Our target was a DUF4325 domain-containing protein from Gammaproteobacteria, possibly just one domain of it. The site was a largely helical surface with an adjoining loop, and the binder was a nanobody.

Here is the target: MIKTITIVNDFSQSPYGRNEDDVTPEEYKNTGKAFRETLLAPALRDKSNDKVIVVLTGYNRYGRSFLDEAFGGLIRKDGFTYQELLKRLEYKHDTVKSIVNLISERLVKAAKDLGQLPDEDI

And the starting nanobody: QVQLQESGGGSVQAGGSLRLSCVASGSISGILFMDWYRQAPGKQRELVAGITITDHTYYGDFVKGRFTISRDNAKNTVYLQMDSLKPEDTAVYYCAAIQAQLNRGRTRYWGHGTQVTVSS

The two are predicted to dock like this:
């Protein structure tokens, strides 16, 4: 089964901030932590989902802190391994490829920090 | 559709406590957040507390540890325990649910509200 999550349709039209420390209480529902905990990590924990596809199209101003918490947090906080995510997680943006590249960078960084990838490579 | 019903409001003396309940019914799959808001006469509706489907809680700054949100998943119910009540807490308290729905984005549903009155 393939699970697709479109952030602007399924989560927030104004995704912003890392976690509760970055935002007002009202804004928590737009953060990378809220996205990861309520939608992304649960979808990946459901093993009936062979693939989880995150569609970032529809919003162009994702901050680094949002993407790092939403995706890097999968490894740092939710116990996913980088190798599992390579197999099961896809993410795309139809027009802004730098968003996709930043997500990839954040996943690699989190993996290196947790000893799942060697530090010797850049 | 999601229907929300609040209960537990009433009148209490300053320093007292109340426990509000909100029961969700209908098409409740996909609710990500359950919130309590309040609105005093002449004021804008403001966030009191909220809770995620993974039990992360968040509180309006004025709460200062006096209120506690919780939920009972088996009963589709969220609670607001309000302690150390002040006259400034007098308001209509509303339950809200924020649901992700396929191809519709995020939809917010409101309850009808329950009155809380705190006398000095």
């Amino acid at each position: 089964m393939i699970k697709t999550i479109t952030i602007v349709n399924d989560f927030s039209q104004s995704p912003y901030g890392r976690n509760e420390d970055d935002v007002t209480p009202e804004e928590y529902k737009n953060t990378g932590k809220a996205f990861r905990e309520t939608l992304l990590a649960p979808a990946l924990r459901d093993k009936s989902n062979d693939k989880v596809i995150v569609v970032l199209t529809g919003y162009n101003r994702y901050g680094r802190s949002f993407l790092d918490e939403a995706f890097g947090g999968l490894i740092r906080k939710d116990g996913f391994t980088y190798q599992e995510l390579l197999k099961r997680l896809e993410y795309k943006h139809d027009t802004v490829k730098s968003i996709v590249n930043l997500i990839s960078e954040r996943l690699v960084k989190a993996a290196k920090d947790l000893g799942q990838l060697p530090d010797e490579d850049i | 559709q999601v229907q929300l019903q609040e209960s537990g409001g009433g009148s209490v003396q300053a320093g007292g406590s109340l426990r509000l309940s909100c029961v969700a019914s209908g098409s409740i799959s996909g609710i990500l957040f359950m919130d309590w808001y309040r609105q005093a006469p002449g004021k804008q509706r403001e966030l009191v507390a909220g809770i995620t489907i993974t039990d992360h809680t968040y509180y309006g700054d004025f709460v200062k540890g006096r209120f506690t949100i919780s939920r009972d998943n088996a009963k589709n119910t969220v609670y607001l325990q309000m302690d150390s009540l002040k006259p400034e807490d007098t308001a209509v308290y509303y339950c809200a649910a924020i649901q992700a729905q396929l191809n519709r984005g995020r939809t917010r549903y409101w309850g009808h509200g329950t009155q809380v009155t705190v006398s000095s």

Every structure and every effect on binding I'll describe came from computation rather than experiment. Numbering runs sequentially along each chain, not by an antibody scheme.

At the start, the binder surrounded target Lys29: Phe33 and Tyr58 lay against it, and Asp35 formed a salt bridge with it. Framework Tyr37 hydrogen-bonded to target Glu26, while CDR3 ran along target residues Asn9 to Ser12. Each candidate was built on the best design so far, which I'll call the baseline.

We began with leucine in place of Phe33 in CDR1, plus leucine in place of Tyr58 and phenylalanine in place of Tyr59 in CDR2. What this did to predicted binding was reduce it sharply. Two rings flanking target Lys29 were gone, but no reliable complex emerged, and I can't apportion blame from this candidate.

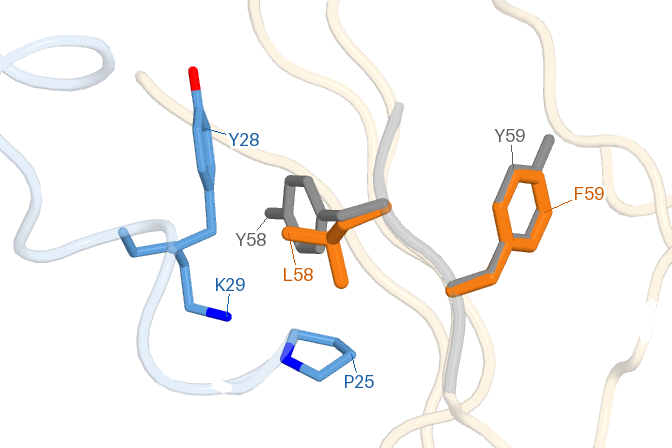
Leucine at 58 and phenylalanine at 59, overlaid on the baseline pose, with old side chains gray, new ones orange, and target Pro25, Tyr28 and Lys29 blue. The close-ups each come from a single predicted structure, whose polar contacts are dashed; the text goes by what most predictions agree on, which may be fewer bonds.

Next came aspartate in place of Tyr59, with valine in place of Ile98 and lysine in place of Gly105 in CDR3. My read of the prediction: probably a loss in affinity. Positions 59 and 98 still only grazed the target. Gly105 had shared a backbone hydrogen bond with target Asn9, whereas lysine rested against target Gln13, a trade that may have contributed.

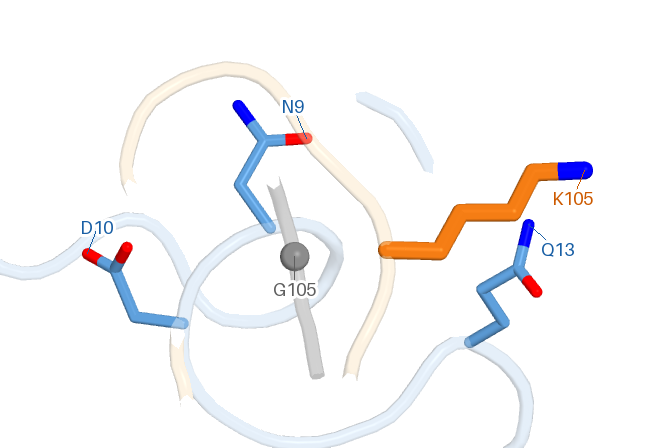
Lysine in place of Gly105, with target Asn9, Asp10 and Gln13.

Then arginine in place of Phe33, alone: a severe predicted impairment. The ring had nestled against target Lys29 and Ala34, and the variant could not be placed with confidence. Presumably a flexible, positive side chain was a poor substitute beside that lysine.

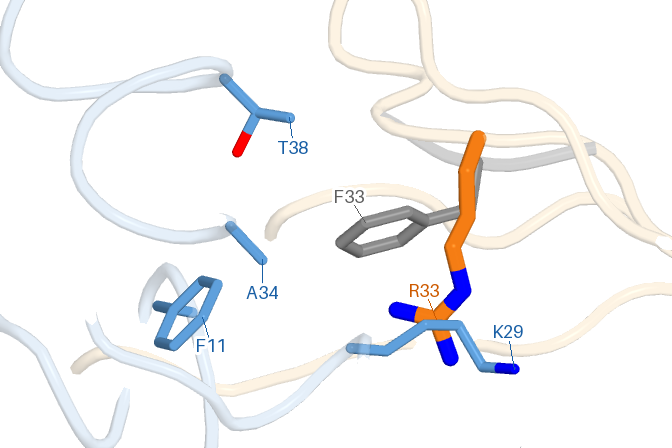
Arginine in place of Phe33, overlaid on the baseline pose, with target Phe11, Lys29, Ala34 and Thr38.

With tyrosine in place of Leu32 in CDR1, modelled binding was worse than the baseline's. Leucine had touched target Leu39, and tyrosine reached Thr38 as well. Binder Arg106 gained a backbone bond to target Asn9 but lost its bond to the Lys29 backbone, and binder Tyr37 let go of target Glu26. The bigger ring may have nudged the interface out of register.

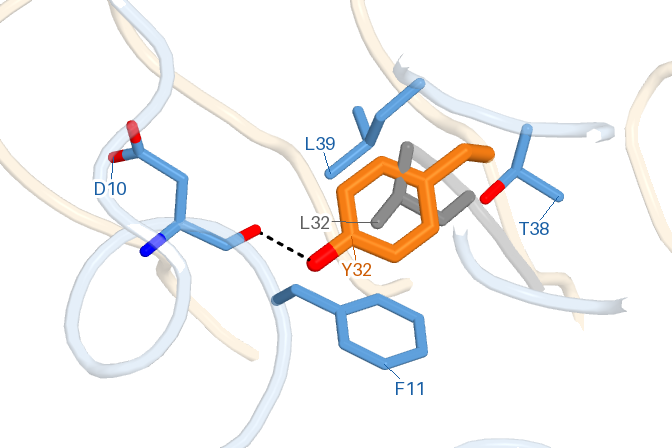
Tyrosine in place of Leu32, with target Asp10, Phe11, Thr38 and Leu39.

For serine in place of Ala100 in CDR3, the computed call was improved binding. Alanine had simply leaned on target Asp10, while serine hydrogen-bonded to its backbone, suggesting that a small hydroxyl suited this spot. Binder Arg106 also exchanged a bond to target Asn30 for a backbone bond to Asn9. This became the baseline.

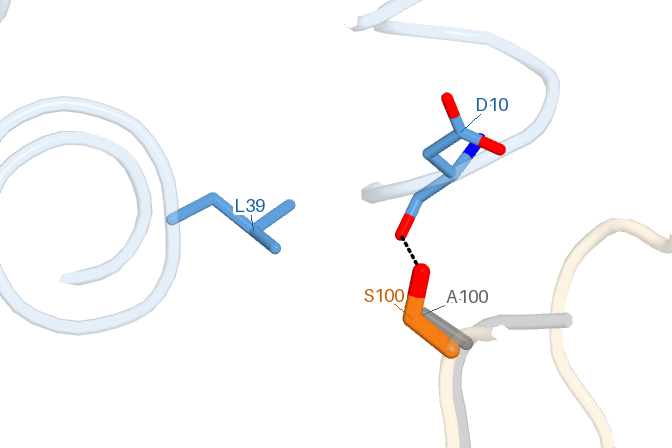
Serine in place of Ala100, with target Asp10 and Leu39.

Glutamine in place of Arg104, also in CDR3, was predicted to leave affinity about where it stood. Neither residue kept steady contact with the target, which probably explains the indifference. Arginine stayed.

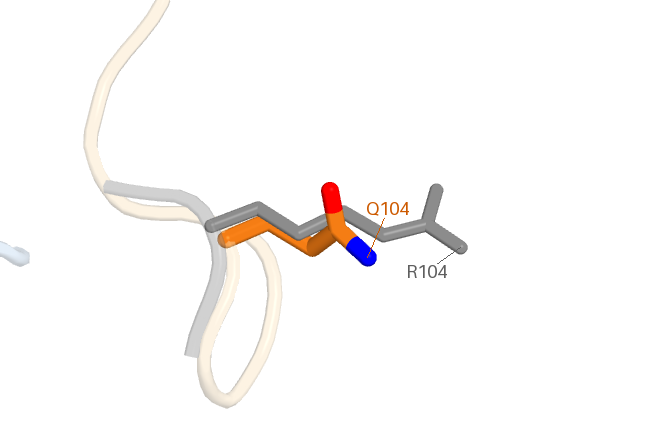
Glutamine in place of Arg104, with no target residue near enough to draw.

What leucine in place of Thr54 in CDR2 did to expected binding was reduce it. Threonine had both touched and hydrogen-bonded to target Glu37. Leucine kept only the touch, and new contacts from binder Leu102 and Asn103 to target Asp10 did not compensate. Perhaps a bulky, greasy group sat poorly beside the carboxylate.

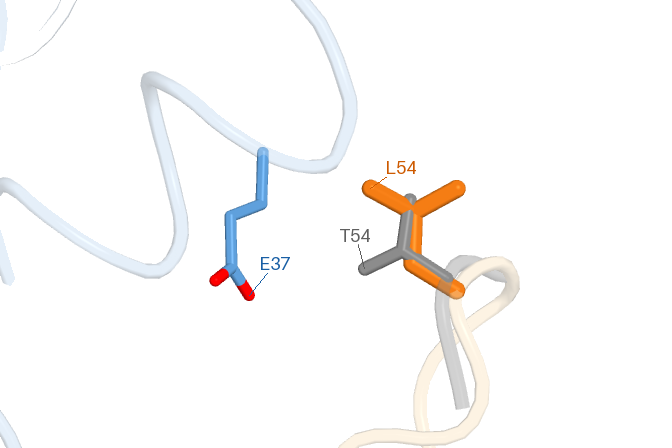
Leucine in place of Thr54, with target Glu37.

Here's my read on leucine in place of His56, in the same loop: a large predicted loss. Histidine had lain against target Glu20 and Tyr28, and leucine left both for Glu37, although binder Asn103 gained a backbone bond to target Asp10. A flat, polar ring plausibly suited an acid and an aromatic neighbour better.

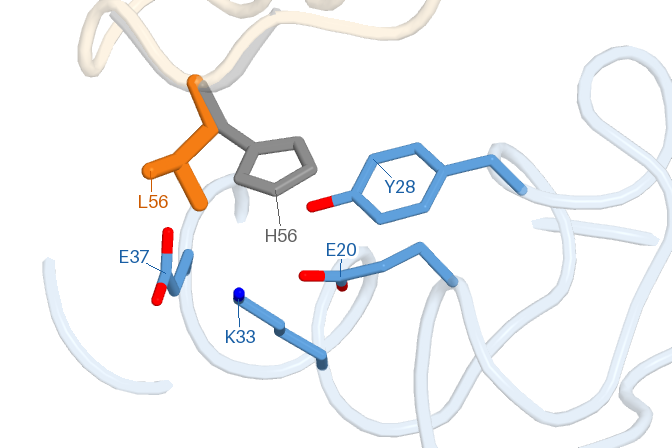
Leucine in place of His56, with target Glu20, Tyr28, Lys33 and Glu37.

Now leucine in place of Phe33, tryptophan in place of Tyr58 and aspartate in place of Ser100: a major computed impairment. No trustworthy pose remained. Both rings around target Lys29 had changed, and an acid had replaced the serine bonded to target Asp10, so disturbed packing and charge repulsion were both possible.

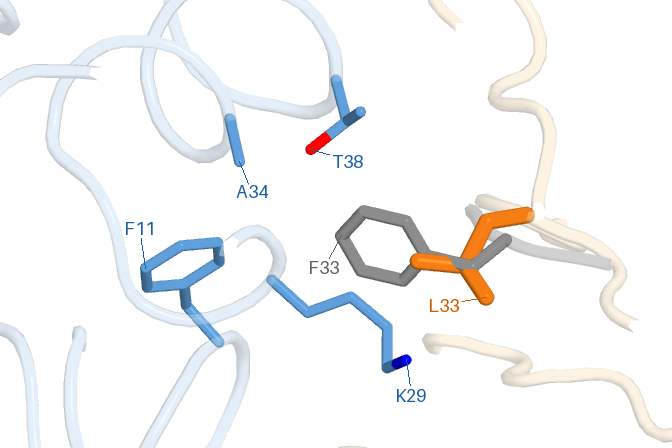
Leucine in place of Phe33, overlaid on the baseline pose, with target Phe11, Lys29, Ala34 and Thr38.

With methionine in place of Tyr58, predicted binding fell below the baseline's. Tyrosine had spanned target Tyr28 and Lys29, but methionine reached only Tyr28, while binder Leu102 picked up target Asp10. Apparently a hydrophobic chain could not stand in for the broad ring.

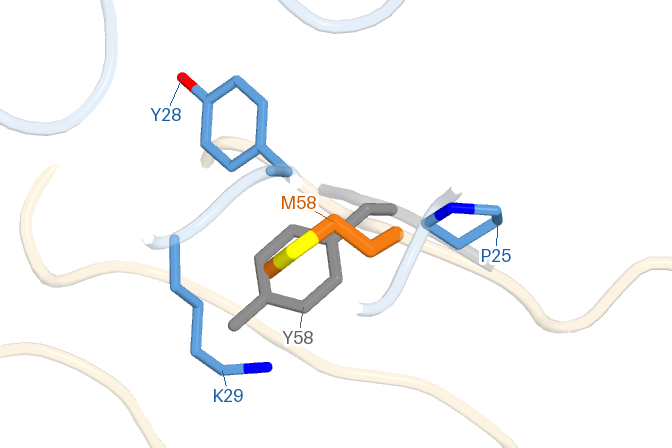
Methionine in place of Tyr58, with target Pro25, Tyr28 and Lys29.

For alanine in place of Thr54, the call was stronger predicted binding. Alanine stayed against target Glu37 while giving up the hydrogen bond, so the contacts alone don't explain the gain. Since leucine had lost that same bond, I suspect small size mattered more. Ala54 joined Ser100 in the baseline.

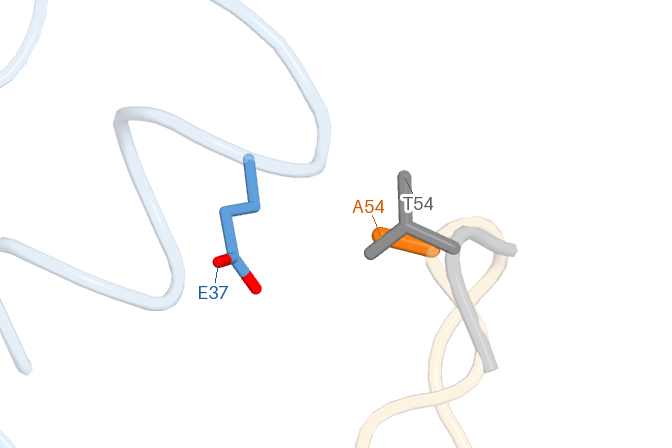
Alanine in place of Thr54, with target Glu37.

Valine in place of Thr52 in CDR2, isoleucine in place of Tyr59 and methionine in place of Ile98 were together predicted to cut affinity steeply. The original residues had, respectively, met target Thr38, brushed Pro25 and pressed against Lys29. Without a dependable structure for the candidate, I can't single out a swap.

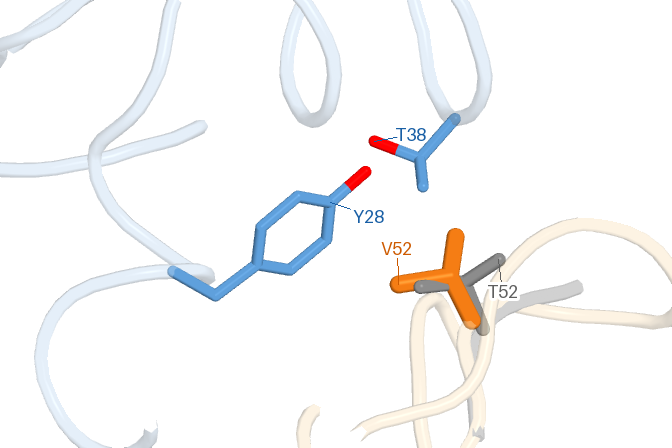
Valine in place of Thr52, overlaid on the baseline pose, with target Tyr28 and Thr38.

What valine in place of Phe33 did to modelled binding was weaken it greatly. Phenylalanine had covered target Lys29, Ala34 and Thr38, and with valine no convincing arrangement appeared. Both a long, charged replacement and a small, hydrophobic one had now fared badly, pointing to the ring's shape and area.

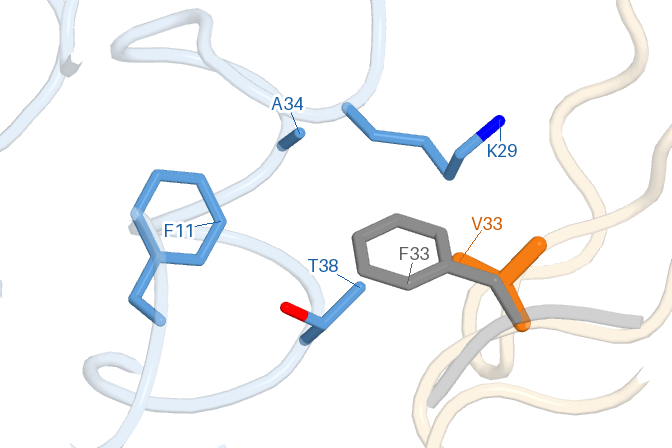
Valine in place of Phe33, overlaid on the baseline pose, with target Phe11, Lys29, Ala34 and Thr38.

Within CDR3, take arginine in place of Ile98, asparagine in place of Ser100 and lysine in place of Arg108. My read: a heavy loss in expected affinity. The pose was unresolved. Arg108 had already been near target Lys29, so another positive charge at 98 may have been unwelcome, though losing serine's bond to target Asp10 could also have mattered.

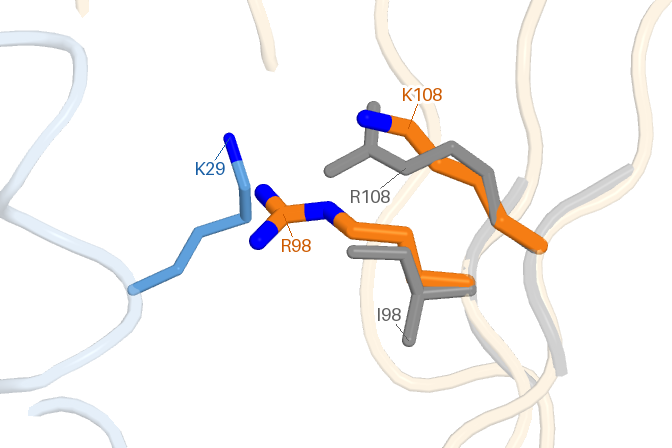
Arginine at 98 and lysine at 108, overlaid on the baseline pose, with target Lys29.

Asparagine in place of Tyr58: a probable impairment, by the computation. Where tyrosine had sat against target Tyr28 and Lys29, asparagine merely skimmed Pro25 and Tyr28, and binder Thr52 lost touch with target Thr38. As with methionine, the missing ring seemed the likely cause.

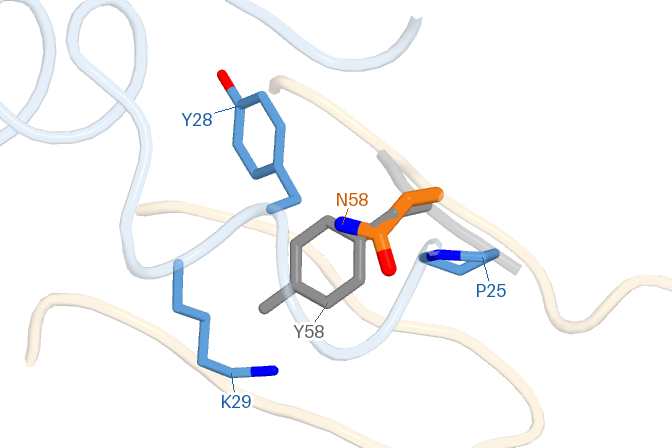
Asparagine in place of Tyr58, with target Pro25, Tyr28 and Lys29.

With serine in place of Ile53 in CDR2, plus isoleucine in place of Leu102 and glutamate in place of Asn103 in CDR3, predicted binding was better than the baseline's. Position 53 largely withdrew from target Thr38, while position 102 extended its reach from target Lys3 to Ile5 and Leu39 too. Asn103 had hardly met target Asp10, but Glu103 lay against target Thr4 and hydrogen-bonded to its backbone. The binder's backbone at 103 and 105 also bonded to target Asp10. That wider grip on the target's N-terminal strand may explain the gain, though no swap was tested alone. All three were kept.

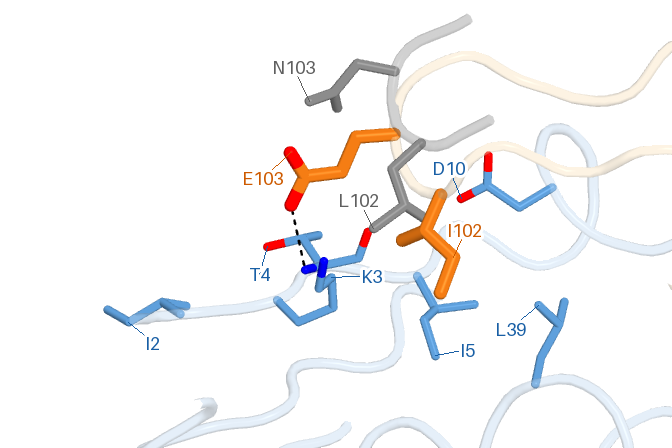
Isoleucine at 102 and glutamate at 103, with target Ile2, Lys3, Thr4, Ile5, Asp10 and Leu39.

That candidate was the best overall, carrying Ser53, Ala54, Ser100, Ile102 and Glu103. Its interface was confidently modelled, and it was predicted to bind far better than the starting nanobody.

Here is its sequence: QVQLQESGGGSVQAGGSLRLSCVASGSISGILFMDWYRQAPGKQRELVAGITSADHTYYGDFVKGRFTISRDNAKNTVYLQMDSLKPEDTAVYYCAAIQSQIERGRTRYWGHGTQVTVSS

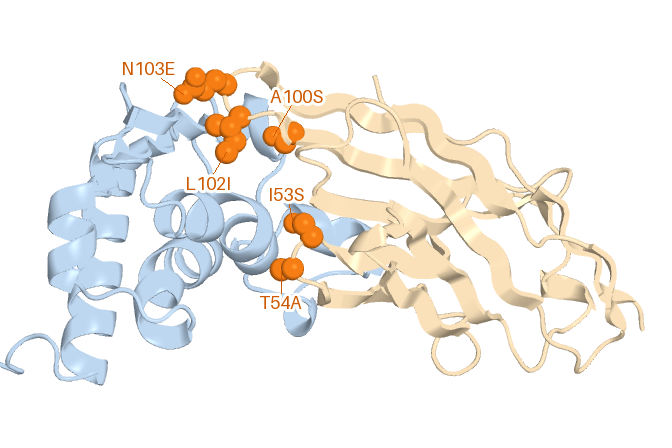
The whole final complex, target pale blue and binder pale orange, with side chains that differ from the start as orange spheres.

So what did this target want? The predictions favored aromatic rings at binder positions 33 and 58 around target Lys29, alongside the salt bridge from binder Asp35, and histidine at 56 against target Glu20 and Tyr28. Around that core, they favored a small residue at binder position 54 and a small hydrogen-bonding one at 100. As a package, they preferred serine at 53 with a branched hydrophobe at 102 and glutamate at 103, the latter two reaching the target's strand. They argued against giving up the core rings, against extra bulk at 32 or 54 and, more tentatively, against replacing Gly105 or adding positive charge near target Lys29.